Client: The target is a glutamyl-tRNA amidotransferase, or possibly one domain of it, from an unclassified Candidatus Eisenbacteria organism. The binder is a 121-residue nanobody.

Target sequence: MTDTSILSRIQSDLIAAMKSQDAHALSTLRMLKAALMEAKTKKPKDTALSGEEENAVLQRYVKQRREAIEELSKRGEAERVASEEREIAVTMRYLPQPLAEGELEKLVRAAIARTGAAGPKDAGKVIGAVMAEVKGRAEGGVVSKLVRQALGG

Starting nanobody: QWQLVESGGGLVQAGGSLRLSCTASGFPVDDATMAWYRQTAGNEREWVAFIIPLGTTYYAKSVKGRFTISRDNAKNTVYLQMNSLKPEDTAVYYCATARMLPRQPKPSLYWGQGTPVTVSS

Predicted starting complex, target first:
């Protein structure tokens, strides 16, 4: 991921949402900012949230919206479902899109070639190189599995 | 500019099957919640099924297990496969999308014209 945090991007987009008078986006962005700030208060002073921690906060927010949608859908509450879905859409703007498996496999092969890896002993080096390249678009467990498979381990 | 056009309705015997289609124009069907509703004379429209952008499907209790909602994003079309039809499924079936536009504080439902389905005993 880049050096720009999710919180920083949300703060910038709050200004844009105010100017465009997008009341629903503004409300959702305020809720996301509040959730990120709450998570930060649980850390030692002067400690920023990591990108992974920011992602987890937003993923939990999305999960809560999906749970609400399930209950609302069982009752036929279509308009409230649409409201929850709009919140998910706003939130997803800040989450990385997963790489396709074929693209990830290409990155793994390129990393093996680039690092000169020859076998399972080199897995950590390759995993590190791949994780730097994917920038949060793949989980470490998935990358680790693909790397070890490619190296014979 | 947005349109929803239903087709596939008709007369069918109880126990039979029918597939309804809803072709959207003006927006991709996978960017919005797409739904089927139905209406009998003198009653409010009743929801039948939803498919949300992620692809998860939801059904009213009265049709669960018998009806399947699906979509074909390449054709920008949503389907309702109706199996094991009963006379009480007789209704006008409407395709709908629930949308919340910018600057609007509340979502709205947008409807097609409807396609009639009659299930004879």
């Amino acid at each position: 991921m880049t050096d720009t945090s999710i919180l920083s991007r949300i703060q910038s987009d709050l200004i844009a949402a105010m100017k465009s008078q997008d009341a629903h986006a503004l409300s959702t962005l305020r809720m996301l900012k509040a959730a990120l700030m709450e998570a930060k208060t649980k850390k030692p002073k002067d400690t920023a949230l990591s990108g992974e921690e920011e992602n987890a906060v937003l993923q939990r927010y999305v999960k809560q919206r999906r749970e609400a949608i399930e209950e609302l859908s069982k009752r036929g509450e279509a308009e409230r479902v649409a409201s929850e879905e709009r919140e998910i859409a706003v939130t997803m703007r800040y989450l990385p899109q997963p790489l396709a498996e074929g693209e990830l496999e290409k990155l793994v092969r390129a990393a093996i070639a680039r690092t000169g890896a020859a076998g399972p002993k080199d897995a950590g080096k390759v995993i590190g190189a791949v994780m730097a390249e994917v920038k949060g678009r793949a989980e470490g467990g998935v990358v680790s599995k693909l790397v070890r498979q490619a190296l014979g381990g | 500019q947005w349109q929803l056009v239903e087709s596939g309705g008709g007369l069918v015997q109880a126990g039979g099957s029918l597939r309804l289609s809803c072709t959207a124009s003006g927006f991709p069907v996978d960017d919005a919640t797409m739904a089927w509703y139905r209406q009998t004379a003198g009653n409010e429209r009743e929801w039948v099924a939803f498919i949300i952008p992620l692809g998860t499907t939801y059904y009213a209790k009265s049709v669960k297990g018998r009806f399947t909602i699906s979509r074909d994003n390449a054709k920008n079309t949503v389907y309702l496969q109706m199996n094991s039809l009963k006379p009480e499924d007789t209704a006008v079936y409407y395709c709908a999308t629930a949308r919340m536009l910018p600057r609007q504080p509340k979502p709205s439902l947008y409807w097609g014209q409807g396609t009639p389905v009659t299930v004879s005993s």

Where is the site?

Consultant: It is mostly helical, covering target Gln21, Ala23 and His24 and much of the stretch from Ile69 to Arg86. Numbering runs sequentially along each chain, without an antibody scheme. All structures and binding changes here are computed predictions, unconfirmed by measurement. Each variant is compared with the baseline, the best design so far.

Client: If we change nanobody glutamine 104 to histidine, in the CDR3 loop, does it hold the target any differently?

Consultant: Yes, it is predicted to hold less well. Neither the start nor this variant can be placed reliably on the target, so contacts cannot explain the loss. Gln104 stays.

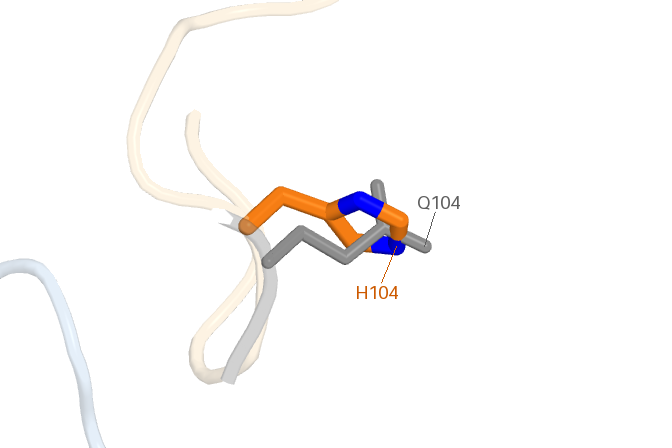
Glutamine 104 to histidine, with no target residue near enough to draw; close-ups show old side chains gray, new ones orange and target residues blue. Here and below, any dashes link polar atoms that lie close in one sampled model; the text goes by what most predictions agree on, which may be fewer bonds.

Client: Can you tell me whether proline 53 to valine, in CDR2, damages the interface?

Consultant: No, it is expected to benefit binding. The nanobody now takes a well-defined position, with Val53 resting against target Glu85 and hydrogen bonding to it through the backbone. Proline restricts the backbone and lacks an amide hydrogen, so removing it may permit that bond. Val53 joins the baseline.

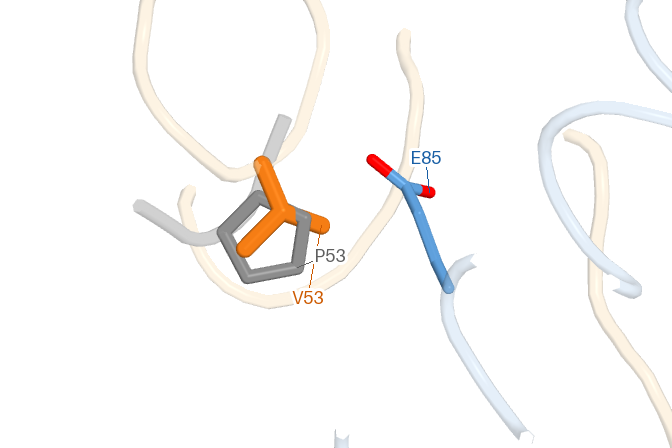
Proline 53 to valine, beside target Glu85.

Client: Does serine 108 to tyrosine, in CDR3, outperform the baseline?

Consultant: No, their predicted binding is alike. Both side chains only graze target Glu79, so the larger ring apparently finds nothing more to grip. We keep Ser108.

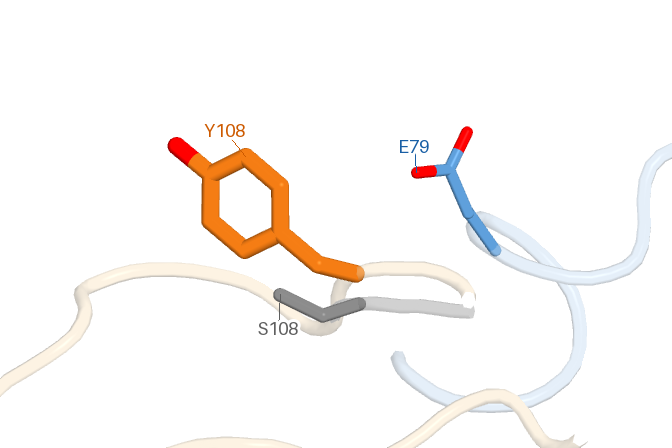
Serine 108 to tyrosine, with target Glu79.

Client: Will leucine 109 to serine, next door, let the nanobody engage more strongly?

Consultant: No, less strongly, by prediction. Leu109 lies against target Glu79, whereas with serine the nanobody's placement becomes uncertain. Leucine probably covers the hydrocarbon part of the glutamate, which a small polar group does poorly. Leu109 stays.

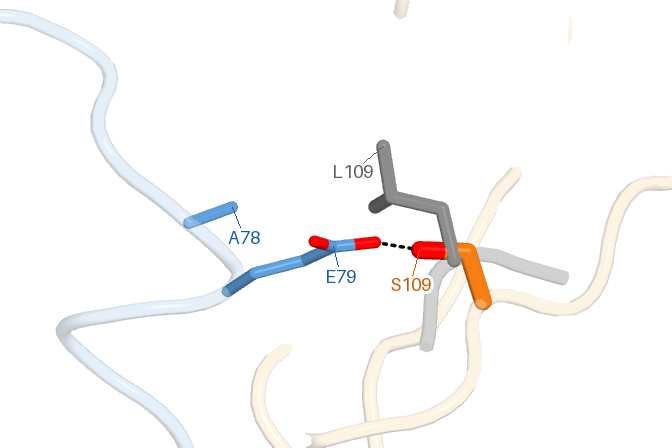
Leucine 109 to serine, with target Ala78 and Glu79.

Client: Is the valine 53 to glutamate variant worth pursuing?

Consultant: No, it is predicted to bind far worse. The defined arrangement with Val53 against target Glu85 gives way to no dependable binding position. Glutamate could offer the same backbone bond, so the likely trouble is placing one negative charge beside another. We keep valine.

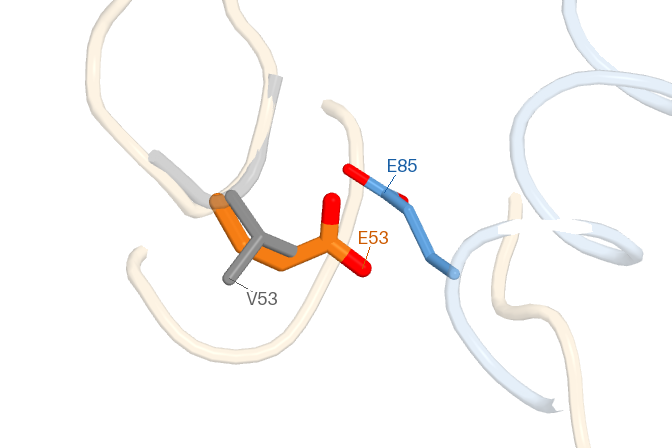
Valine 53 to glutamate, laid onto the earlier design's pose beside target Glu85.

Client: Is tyrosine 58 to arginine, in CDR2, deleterious to binding?

Consultant: Yes, severely so in the prediction. Tyr58 lies against target Glu70, Ser73 and Lys74, but the arginine variant has no clear placement. A flexible, charged chain may be a poor substitute for the ring, particularly near a lysine. Tyr58 remains.

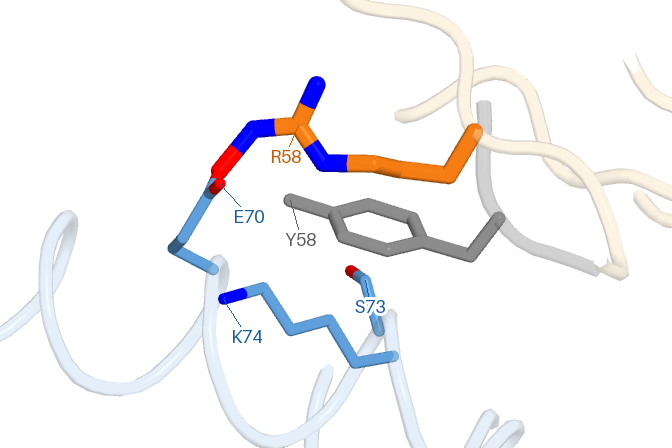
Tyrosine 58 to arginine, with target Glu70, Ser73 and Lys74.

Client: If we switch methionine 100 to phenylalanine, in CDR3, does the grip change?

Consultant: Yes, it is predicted to hold on far better. Met100 touches target His24, Ser83 and Arg86; Phe100 keeps these and adds Ala82. A rigid, flat ring plausibly fills this space between helices better.

Further along the loop, Arg103 gains contact with target Gln21, including a hydrogen bond between their backbones, and Pro105 meets target Ala23. Nanobody Phe50 and Ala98 lose touch with target Glu77 and Ala78, respectively. Phe100 enters the baseline.

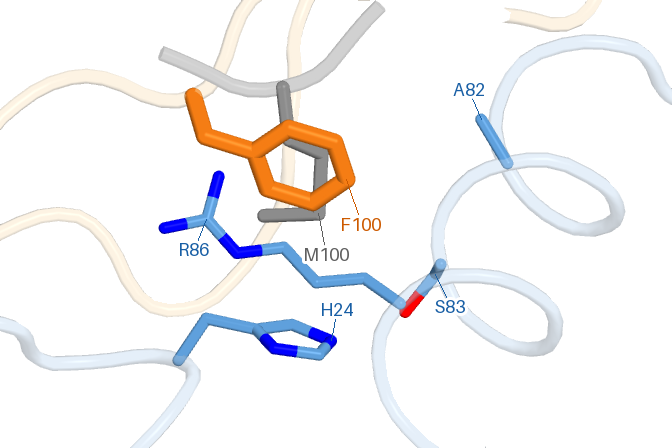
Methionine 100 to phenylalanine, among target His24, Ala82, Ser83 and Arg86.

Client: Would tyrosine 58 to glycine damage the interface?

Consultant: Yes, binding is expected to suffer greatly. In this baseline Tyr58 rests on target Ser73. Glycine makes no lasting contact, and nanobody Phe50 loses target Gly76. New contacts with target Ala82 and Glu85 elsewhere do not compensate. Together with the arginine result, this suggests that the ring matters, so it stays.

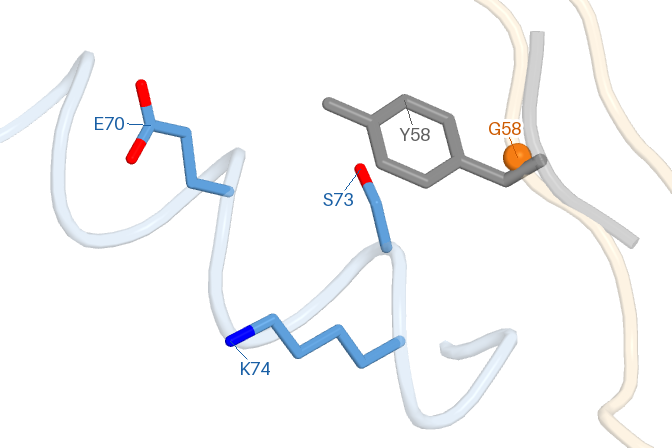
Tyrosine 58 to glycine, with target Glu70, Ser73 and Lys74.

Client: Does phenylalanine 100 to serine beat the baseline?

Consultant: No, its computed binding falls far short. Serine hydrogen bonds to target Arg86 but gives up the ring's broad packing. The backbone bond from nanobody Arg103 to target Gln21 also goes, as does Pro105's contact with target Ala23. One polar bond apparently cannot replace bulk that also supports the loop. Phe100 stays.

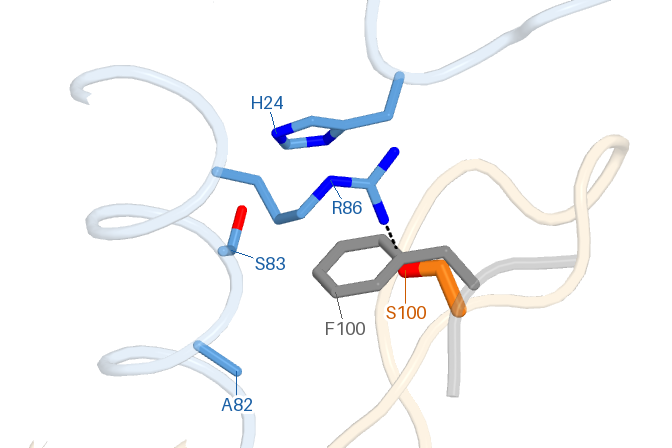
Phenylalanine 100 to serine, among target His24, Ala82, Ser83 and Arg86.

Client: Will arginine 103 to isoleucine, in CDR3, make it engage more strongly?

Consultant: No, the modelled binding is weaker. Arg103 lies against target Gln21, making the backbone bond and a further hydrogen bond, while isoleucine keeps no consistent contact. Its side chain branches close to the backbone and may disfavor the loop shape needed here. We retain Arg103.

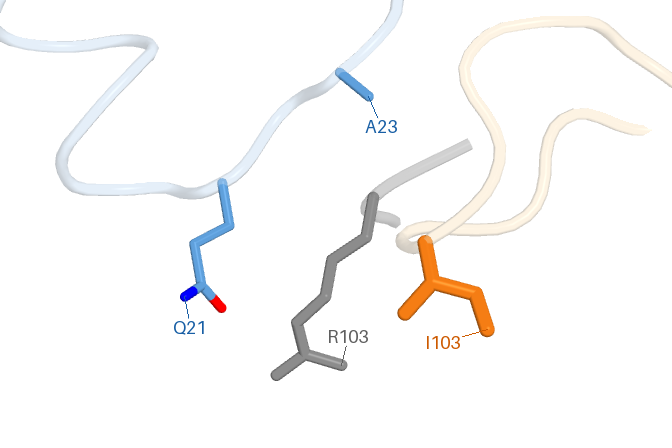
Arginine 103 to isoleucine, with target Gln21 and Ala23.

Client: Is threonine 33 to alanine, in CDR1, worth pursuing?

Consultant: Not for binding, which is predicted to be about unchanged. Thr33 hydrogen bonds to target Glu85; alanine merely brushes that residue and Val81, and nanobody Phe50 loses target Gly76. The bond seems to add little, perhaps because water can satisfy both partners. The baseline stands.

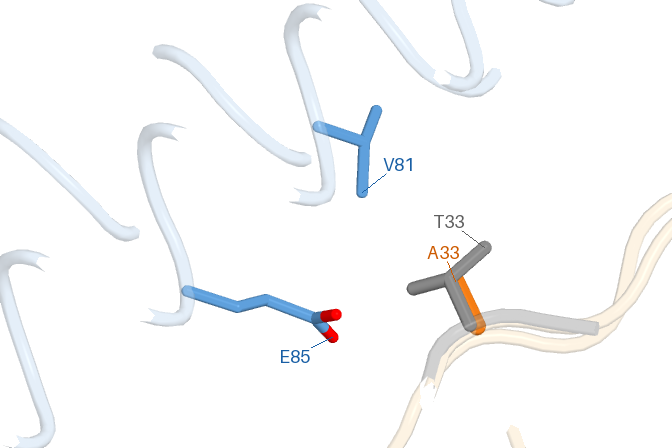
Threonine 33 to alanine, with target Val81 and Glu85.

Client: Is proline 102 to alanine, in CDR3, deleterious?

Consultant: Yes, it is predicted to be. Pro102 only skims target Gln21. Alanine gains a bond between its backbone and that of target Ala23, but nanobody Arg103 loses its backbone bond to Gln21. Proline may therefore serve mainly to shape the loop, and we keep it.

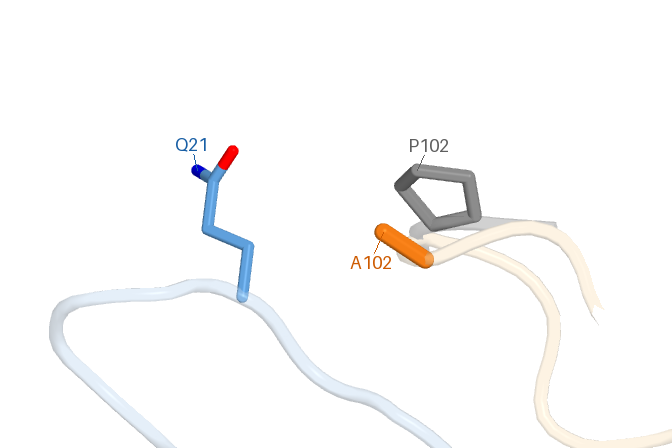
Proline 102 to alanine, near target Gln21.

Client: If we change threonine 33 to leucine, does the nanobody hold on differently?

Consultant: Yes, it is expected to hold on better. Leucine trades the hydrogen bond to target Glu85 for packing against Ala78, Val81 and Ala82, a nonpolar patch that should suit it. Nanobody Ile52 also meets Glu85, the Leu54 backbone bonds to it, and Tyr58 hydrogen bonds to target Glu70. Leu33 is carried forward.

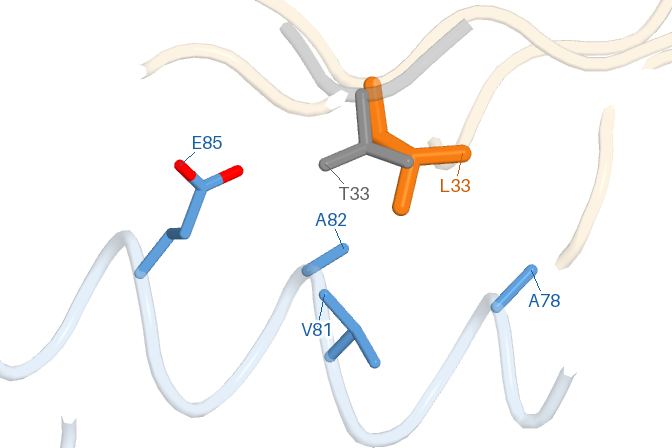
Threonine 33 to leucine, with target Ala78, Val81, Ala82 and Glu85.

Client: Can you say whether leucine 33 to tryptophan harms the interface?

Consultant: Yes, predicted binding suffers badly. Tryptophan still touches target Ala78 and Ala82 but loses Val81. Nanobody Phe50 shifts from target Gly76 to Val81, Trp47 loses target Arg75, and Phe100 loses target Ala82. The double ring is probably too bulky and displaces its neighbors. Leu33 stays.

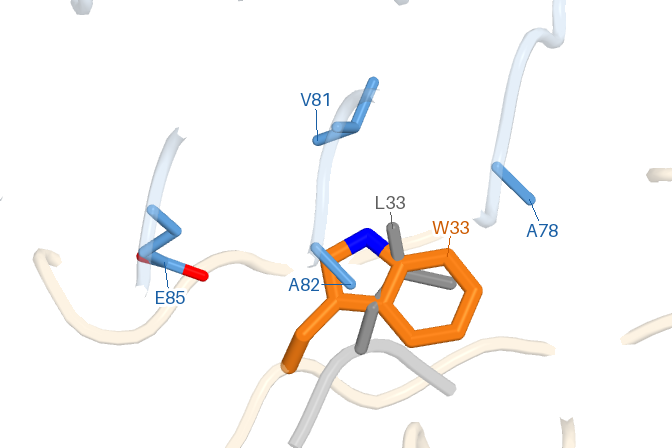
Leucine 33 to tryptophan, with target Ala78, Val81, Ala82 and Glu85.

Client: Does arginine 103 to glycine outperform the baseline?

Consultant: No, they are predicted to bind alike. Glycine keeps the backbone bond to target Gln21 while shedding arginine's other contacts there. Since isoleucine loses that bond and fares worse, the backbone seems to matter more than the side chain. Arg103 remains.

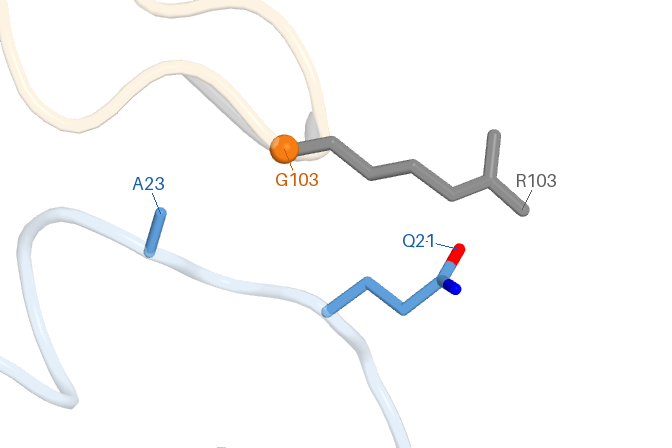
Arginine 103 to glycine, with target Gln21 and Ala23.

Client: Will proline 105 to glycine, in CDR3, strengthen engagement?

Consultant: No, it should engage about as strongly, by prediction. Pro105 sits against target Ala23, while glycine only grazes Ala23 and His24, so that packing appears dispensable. We keep Pro105.

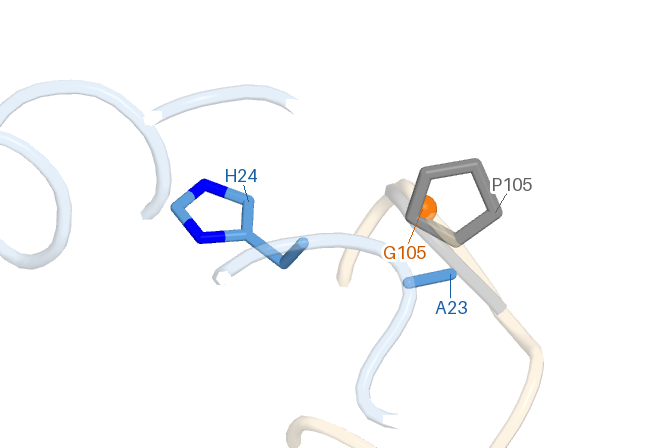
Proline 105 to glycine, with target Ala23 and His24.

Client: Which design is best overall?

Consultant: The one with three replacements: proline 53 to valine, methionine 100 to phenylalanine and threonine 33 to leucine. It has a confidently modelled interface and is predicted to bind far better than the start.

Its sequence: QWQLVESGGGLVQAGGSLRLSCTASGFPVDDALMAWYRQTAGNEREWVAFIIVLGTTYYAKSVKGRFTISRDNAKNTVYLQMNSLKPEDTAVYYCATARFLPRQPKPSLYWGQGTPVTVSS

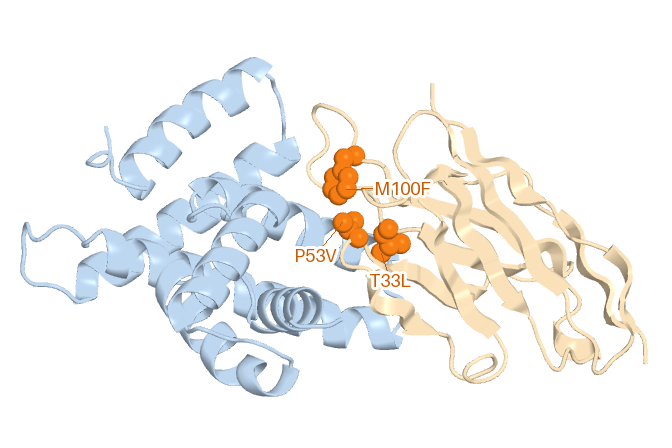
The final complex, with the target pale blue, the nanobody pale orange and side chains that differ from the start as orange spheres.

Client: So what does this target want from a binder?

Consultant: The predictions favor well-sized packing groups, even on this heavily charged site. On the nanobody, that means an aromatic ring at 100 against target His24, Ala82, Ser83 and Arg86, and a medium aliphatic chain at 33 over target Ala78, Val81 and Ala82. They also favor tyrosine at 58 by target Glu70 and Ser73, leucine at 109 on target Glu79, and uncharged valine at 53 by target Glu85.

Backbone hydrogen bonds appear worth preserving, from CDR2 to target Glu85 and from position 103 to target Gln21, the latter probably helped by nanobody Pro102. Positions 105 and 108 tolerate the replacements tried.

The predictions most strongly disfavor a negative charge at 53, tryptophan at 33, serine at 100 and losing the ring at 58. They also count against isoleucine at 103, alanine at 102, serine at 109 and, for no evident structural reason, histidine at 104.